# An antibody Fv against a dinitrogenase iron-molybdenum cofactor biosynthesis protein

Target, the dinitrogenase iron-molybdenum cofactor biosynthesis protein from Thermoprotei: MKVAIPVTNGMVDGPGEGLKVRIYEVDKEVKLLEEYDNPALTAMAARGIYMLRSALDKGVTAFIVAEIGPPGVRFLEGKAKIYLAEGKVEGVLNKLIKGELKETHEPTHGEHHSHGHH

Starting Fv, numbered sequentially along each chain: VH: EVQLVESGGGLVQPGRSLRLSCTASGFNLNIPLTSWVRQAPGKGLEWVAEIIKHRKKLHTEYAESVKGRFTISRDDSKSIVYLQMNSLRTEDTALYYCTREVEYDGGGLTVYLGTIQVWGKGTTVTVSS VL: DIQMTQSPSSVSASVGDRVTITCRASQSISYSLNWYQQKPGKAPKLLIYAIDRLESGVPSRFSGSGSGTDFTLTISSLQPEDFASYFCQQQFDTPITFGGGTKVEME

Modelled complex:
Amino acid sequence: MKVAIPVTNGMVDGPGEGLKVRIYEVDKEVKLLEEYDNPALTAMAARGIYMLRSALDKGVTAFIVAEIGPPGVRFLEGKAKIYLAEGKVEGVLNKLIKGELKETHEPTHGEHHSHGHH
Amino acid sequence: EVQLVESGGGLVQPGRSLRLSCTASGFNLNIPLTSWVRQAPGKGLEWVAEIIKHRKKLHTEYAESVKGRFTISRDDSKSIVYLQMNSLRTEDTALYYCTREVEYDGGGLTVYLGTIQVWGKGTTVTVSS
Amino acid sequence: DIQMTQSPSSVSASVGDRVTITCRASQSISYSLNWYQQKPGKAPKLLIYAIDRLESGVPSRFSGSGSGTDFTLTISSLQPEDFASYFCQQQFDTPITFGGGTKVEME
Repeated sequence: MKVAIPVTNGMVDGPGEGLKVRIYEVDKEVKLLEEYDNPALTAMAARGIYMLRSALDKGVTAFIVAEIGPPGVRFLEGKAKIYLAEGKVEGVLNKLIKGELKETHEPTHGEHHSHGHH
Repeated sequence: EVQLVESGGGLVQPGRSLRLSCTASGFNLNIPLTSWVRQAPGKGLEWVAEIIKHRKKLHTEYAESVKGRFTISRDDSKSIVYLQMNSLRTEDTALYYCTREVEYDGGGLTVYLGTIQVWGKGTTVTVSS
Repeated sequence: DIQMTQSPSSVSASVGDRVTITCRASQSISYSLNWYQQKPGKAPKLLIYAIDRLESGVPSRFSGSGSGTDFTLTISSLQPEDFASYFCQQQFDTPITFGGGTKVEME
């Protein structure tokens, strides 16, 4: 399974905020395939969508993110799985291997607003 | 060169408390991860606790042997990390190291958070009747 | 929790000997394996990170190898300054754990 993670200083971040994007191959073990500058950081609008698209174009089928808004959830619907997690990337990937991460279909922001109400 | 200095160790009776401090000299220590690692006399290394600052939140983790008794905290304005040790036991007797990671200069392609490059000289805690 | 089993606990060796120390993890830890050297009365020092990457200033007689669960530290030709204790450490998940250590001492 190819997994994309926005990363800042080795920690899971949001799609619009992570400094880097890491692509991992994950099965019984973890292999880092690629790390690149997060295109969201130079985007004029729809910042997190740029990160998500860049990773989908590389064949990613799942995302691990610290947060995701309603536009991101809609964008990934039918295209990739979304896992919510915080903490060190390696520890989060270990939880994914053990089946301890739950897939989400809901944004981390409330249904009312993208400005952090919830 | 970054140097870490621990302080606050001493001899105390079981059930008492101590607070260890870790200070750094050198440049700005906006480092996301700081840990405490201890070594009992003639024994191996035991990770005790860590504190990570990320997304304006503090994340703390503890070894099971100290959970509920020890609290790690940080004061960024003073560049100090603390280990508050309550309800001390004889098995807490050890040399306590403050440890930190340092950013790798390799183009930022891979960051291995939790690789300890900087160790203090340690402060001794002796818990005895 | 990820347990690290390190062997042997001690090695008697002479200058010039090849020394091999092993570390086994209770689960796969991928490449998240470090090696530290500790001389008496001193703090530990990082030798190798990510299985086989030498820290800056570490002599090339030190090497690391392995994958998944089984890892090895090798000193190709022991020098007088290499008599010390050695520890492996996994950083894959909390709690962070160390091997029990290997004391390399003069025969």

All structures here were computed, so every effect on binding is a prediction rather than a measurement.

## The VL loops and the target helix

The first trial evaluated VL D93N, which was predicted to bind more weakly than the starting design. The aspartate had rested against target G91 and N94 and hydrogen-bonded to N94. Asparagine, similar in size but neutral, only grazed them, suggesting that the carboxylate helped seat CDR-L3 on the helix.

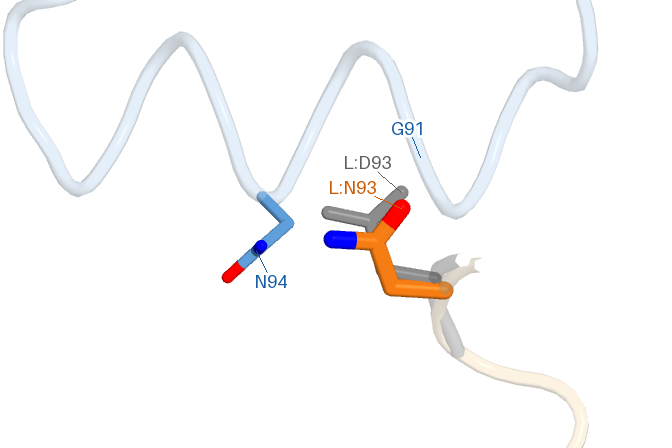
VL D93N beside target G91 and N94, with the old side chain gray, the new one orange and target residues blue. Dashes in these pictures mark polar contacts in a single prediction; some don't hold up in repeat predictions, and the text doesn't count them.

Predicted binding after VH G108A with VL S30T was weaker. VL T30 traded serine's hydrogen bond to the backbone of target V30 for packing, and VL F92 lost contact with that valine. VH position 108 had no steady contact either way, although alanine could have restricted the loop.

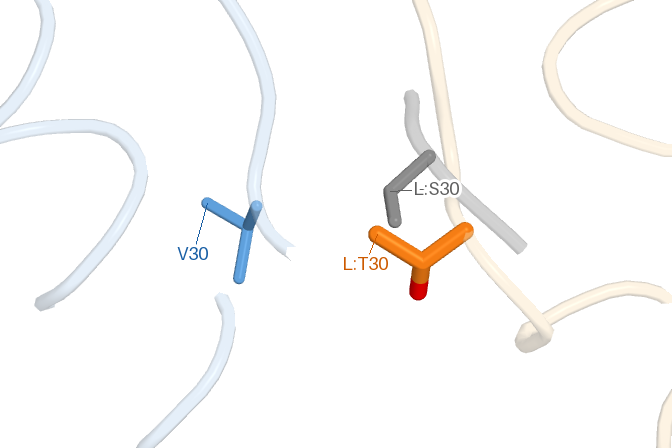
VL S30T beside target V30.

## CDR-H2, CDR-H3 and the target loops

The VH H54F/L109G/T110F/G114Y variant was modelled to engage the target more strongly and became the best design so far. VH F54 gave up histidine's hydrogen bond to the target V12 backbone but covered T8 as well as M11 and D13. VH Y114 hydrogen-bonded to the backbone of target N9 and G10 and lay against K88, while VH G109 and F110 made little contact. The pose also shifted, and no single change could be credited.

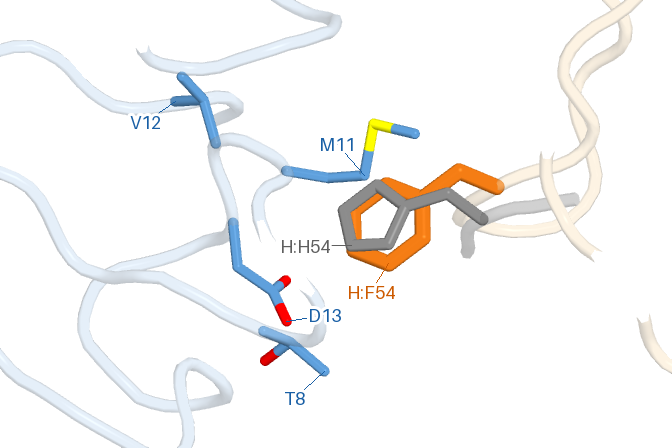
VH H54F among target T8, M11, V12 and D13.

With VH E101Y engineered in, this binder was predicted to be a looser partner. The glutamate had formed a salt bridge with target K88, whereas tyrosine found no steady contact and the pose moved. VH E103 also lost its salt bridge to target R22, so the cost may have extended beyond one charge pair.

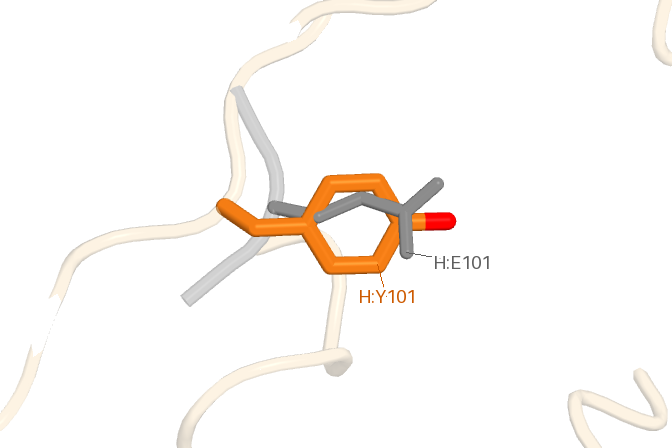
VH E101Y, with the old binder laid onto the new pose.

## Charged contacts of CDR-L3 and the VH loops

Introduced into the best design so far, VL D93Y produced a large loss in predicted binding. In this design the aspartate had paired with target K98. Tyrosine leaned on target N94 and K98, but packing apparently could not replace the negative charge.

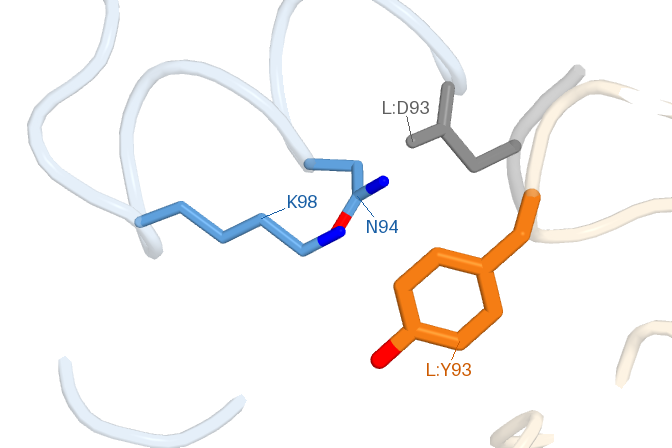
VL D93Y beside target N94 and K98.

The next trial evaluated VH F54K/K57H/E103H with VL F92H, predicted to bind far more weakly than the best design so far. VH K54 took over the salt bridge to target E86 from VH position 57 but no longer covered target T8. VH H103 lost the bridge to target R22, and in the shifted pose VH R55 lost its bridge to target D13. Hydrogen bonds from VL H92 to target E90 and N94 evidently did not compensate.

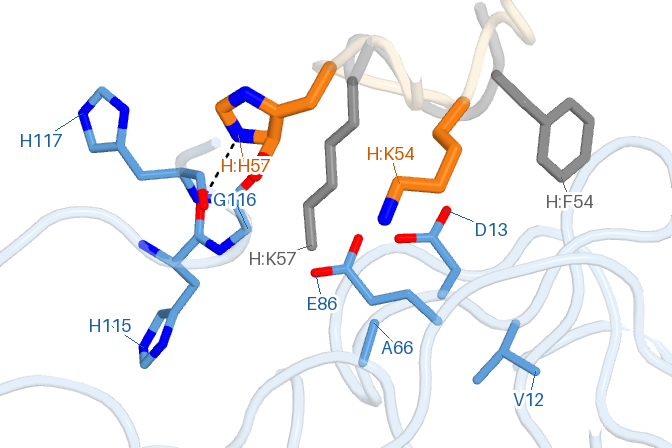
VH F54K/K57H near target V12, D13, A66, E86 and H115, with the old binder laid onto the new pose.

Computed binding after VH I52T/F54M/K57D with VL F92D was weaker. VH T52 and M54 still touched target M11, and VL D92 hydrogen-bonded to target N94, but the T8 contact disappeared. Reversing the charge at VH position 57 also removed the salt bridge to target E86, one plausible cost among several.

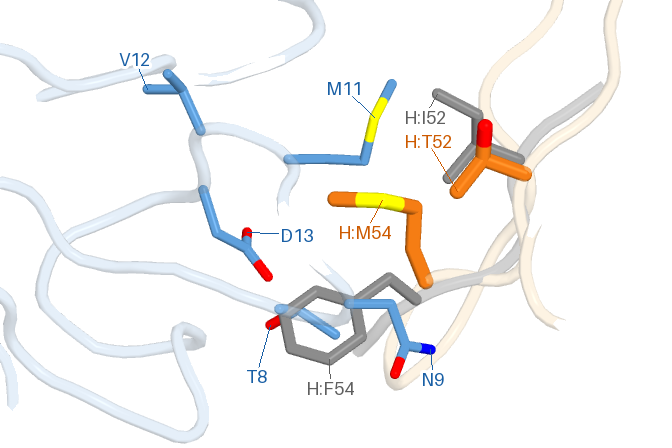
VH I52T/F54M near target T8, M11 and D13, with the old binder laid onto the new pose.

The VH F54H/E103R/G106A/Y114I variant was modelled to engage the target less strongly than the best design so far. VH H54 regained the bond to target V12 but left T8, and VH I114 kept none of tyrosine's contacts. VH R103 brought a positive charge near target K88, probably a repulsive pairing, while VH A106 had no lasting contact.

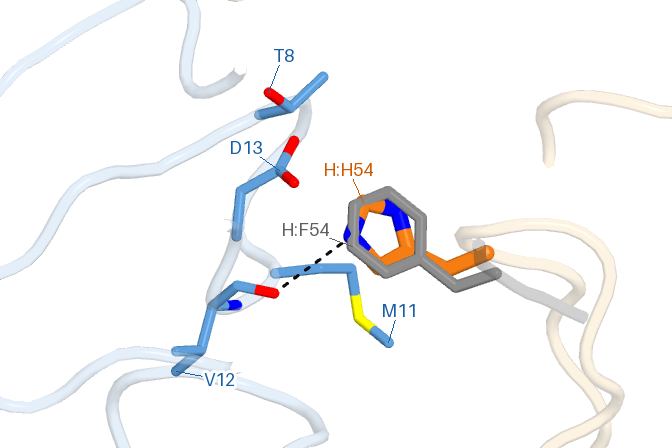
VH F54H among target T8, M11, V12 and D13.

With VH E103L alone, the binder was predicted to be a tighter partner, and the change was kept. The glutamate had bridged to target R22 but also sat near the like-charged E90, whereas leucine settled against target N9. Relief of that repulsion may have outweighed the lost salt bridges, which included the one from VH E101 to target K88. Histidine and arginine had also removed the acid, but accompanying changes obscured their effects.

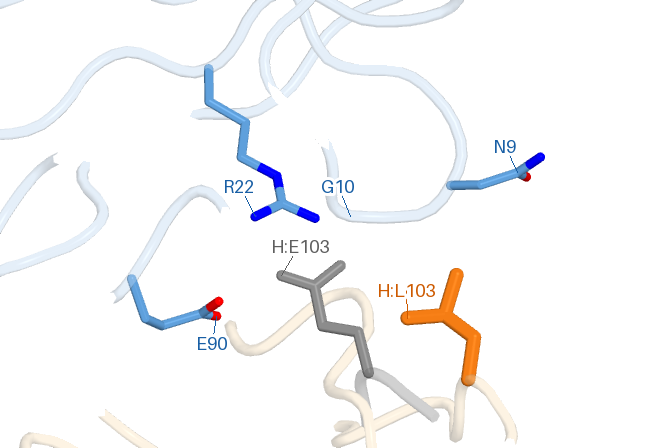
VH E103L with target N9, G10, R22 and E90.

Introduced into this new best design, VH Y114T with VL D93Y produced a large predicted loss. VH Y114 had held the target N9 backbone and K88, and VL D93 had held target G91 and N94. The variant could not be placed reliably on the target, so its contacts were unknown, although VL D93Y had already been costly alone.

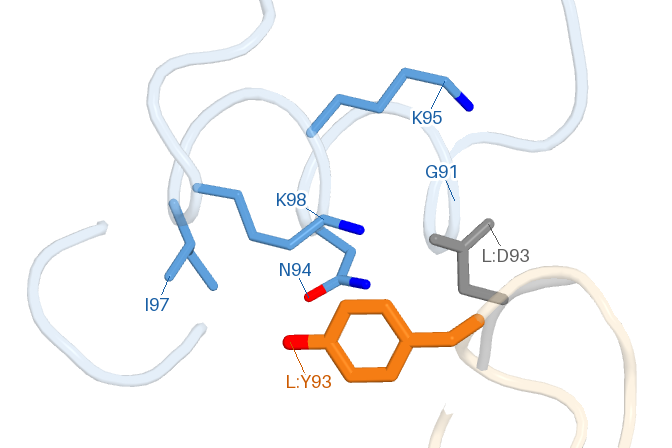
VL D93Y near target G91, N94, K95 and K98, with the variant laid onto the earlier design's pose.

## Around target K88 and M11

The next trial evaluated VL I96Y, predicted to bind about as strongly as the best design so far. Isoleucine had only brushed target K88, whereas tyrosine hydrogen-bonded to it, and the VH E101 salt bridge returned. These contacts did not explain the unchanged result, and the change was set aside.

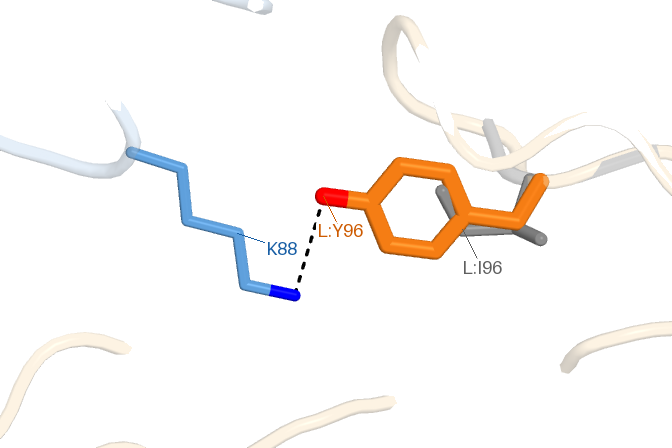
VL I96Y beside target K88.

Predicted binding after VH F54H/V111S/L113G with VL Q91R was weaker. VL R91 placed a positive charge near target K88, again a likely repulsion. VH H54 exchanged packing on target D13 for the V12 backbone bond, and VH S111 exchanged packing on target L32 for a hydrogen bond to E35. VH position 113 remained marginal.

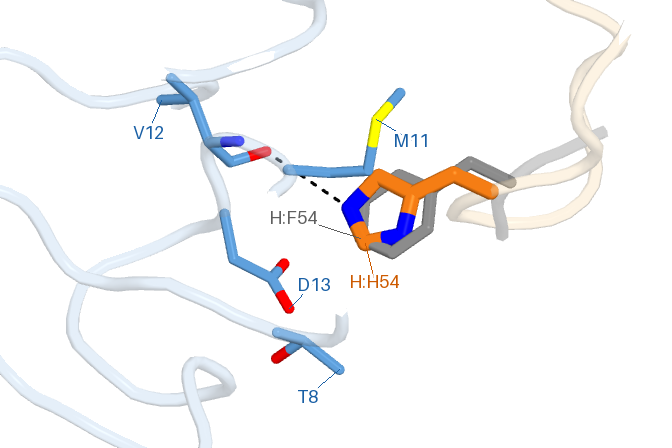
VH F54H beside target T8, M11, V12 and D13.

The variant pairing VH I52Y with VL I96Y was modelled to engage the target more strongly, and both changes were carried forward. VH Y52 lay against target M11 and K88, as isoleucine had, while VL Y96 hydrogen-bonded to K88. VH E101 regained its bridge, and VH Y114 added packing on target G10 and M11. Since VL I96Y alone had been neutral, the gain probably depended on the larger aromatic surface of VH Y52, perhaps in concert with VL Y96.

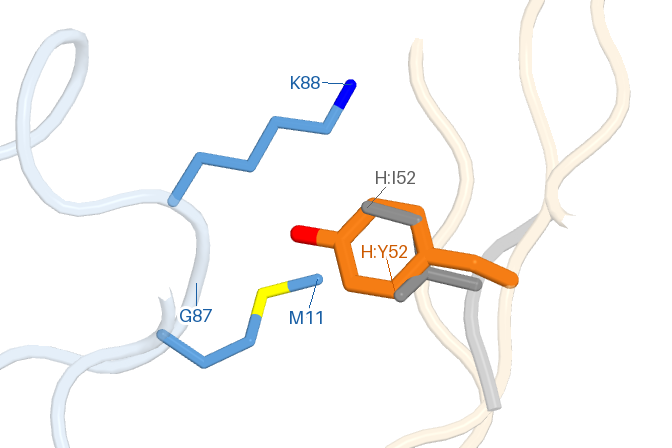
VH I52Y with target M11, G87 and K88.

With VH E50W/Y52M/L113R and VL Y96Q built in, the binder was predicted to be a far looser partner. Target K88 lost its salt bridge from VH E50, its packing from VH Y52 and its hydrogen bond from VL Y96. A new bridge from VH R113 to target E90 apparently fell well short of replacing them.

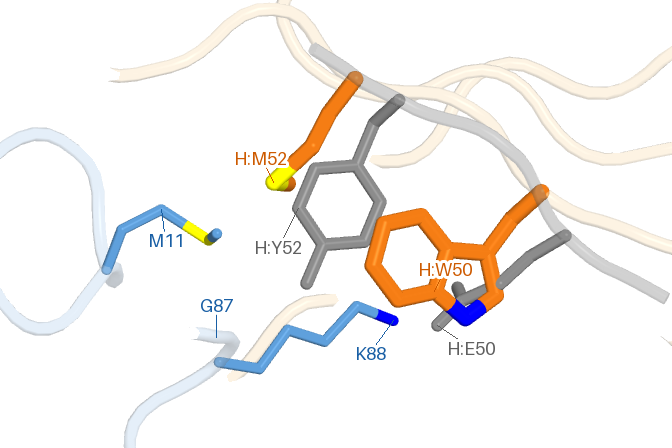
VH E50W/Y52M with target M11, G87 and K88.

## Target E90 and the nearby strands

Introduced into the best design so far, VH T34M/L113S produced almost no net change in predicted binding and was not kept. VH position 34 had no steady contact before or after, and VH S113 lost leucine's packing on target E90. New packing by VH F110 and Y112 on target L32 may have offset this and other losses in CDR-H3.

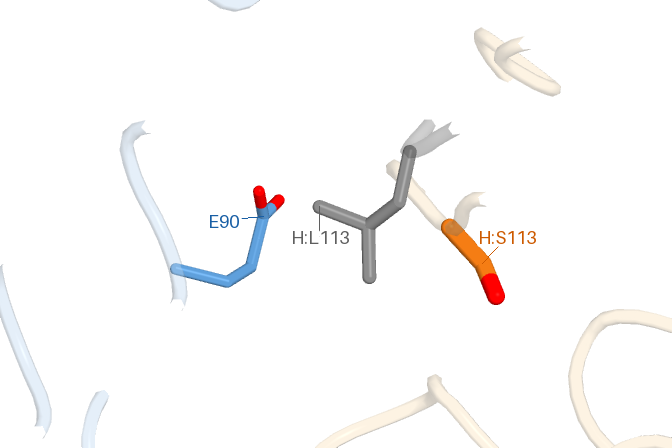
VH L113S beside target E90.

Another trial evaluated VH V111K, predicted to bind about as strongly as the best design so far and likewise not kept. Valine had rested on target R22 and E35, whereas lysine only skimmed R22, suggesting that this packing contributed little.

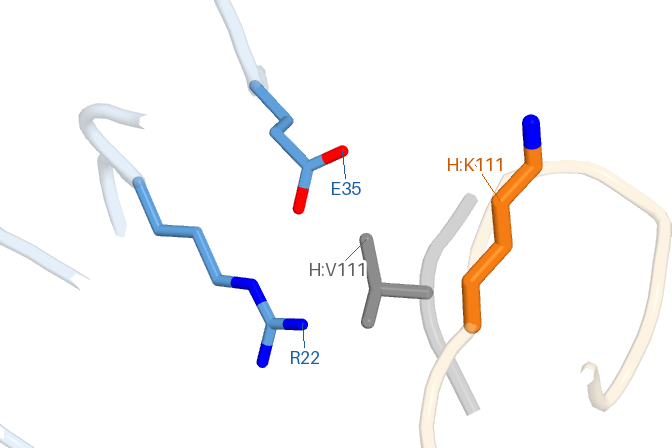
VH V111K with target R22 and E35.

Computed binding after VH E50D with VL F92N was far weaker. VH D50 kept the charge but, being one methylene shorter, apparently could not reach target K88. VL N92 hydrogen-bonded to target N94 but lost the packing on E90 and the backbone bond with G91. Either change could have driven the loss.

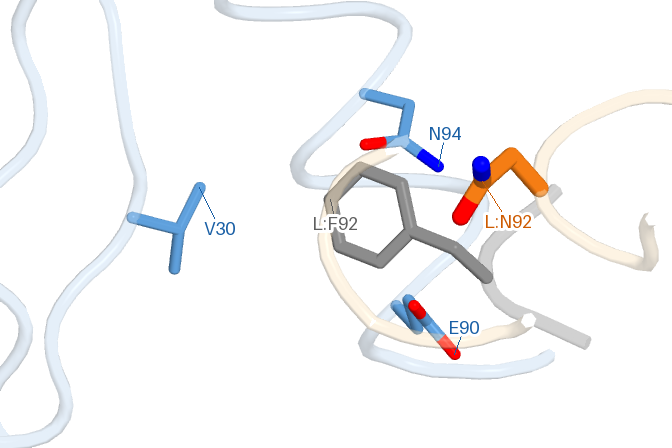
VL F92N with target V30, E90 and N94.

## The whole interface

The best design overall carried VH I52Y/H54F/E103L/L109G/T110F/G114Y and VL I96Y. It was predicted to bind far more strongly than the start, with a confidently modelled interface.

Its sequence was: VH: EVQLVESGGGLVQPGRSLRLSCTASGFNLNIPLTSWVRQAPGKGLEWVAEIYKFRKKLHTEYAESVKGRFTISRDDSKSIVYLQMNSLRTEDTALYYCTREVLYDGGGGFVYLYTIQVWGKGTTVTVSS VL: DIQMTQSPSSVSASVGDRVTITCRASQSISYSLNWYQQKPGKAPKLLIYAIDRLESGVPSRFSGSGSGTDFTLTISSLQPEDFASYFCQQQFDTPYTFGGGTKVEME

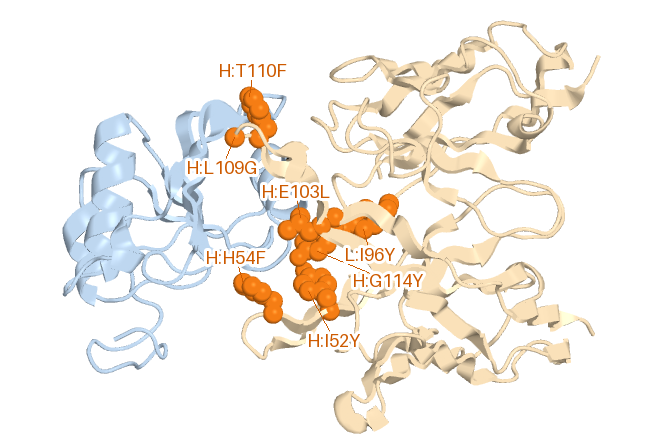
The final complex, with the target pale blue, the binder pale orange and side chains that differ from the start as orange spheres.

The predictions favored surrounding target K88 with glutamates at VH 50 and 101 and tyrosines at VH 52, VH 114 and VL 96. Along the target loop from T8 to D13, they favored phenylalanine at VH 54, an uncharged leucine at VH 103 and backbone hydrogen bonding from VH Y114. Basic VH R55 and K57 matched target D13 and E86. On the helix, the preferred design kept aromatic VL F92 and acidic VL D93, the latter paired with target K95 and K98. Several of these preferences rested on combined changes.

VH positions 111 and 113 appeared tolerant. The predictions argued against removing the acid at VL 93 or VH 101 and, less directly, against shortening VH E50, shrinking the interface aromatics or placing a positive charge near target K88.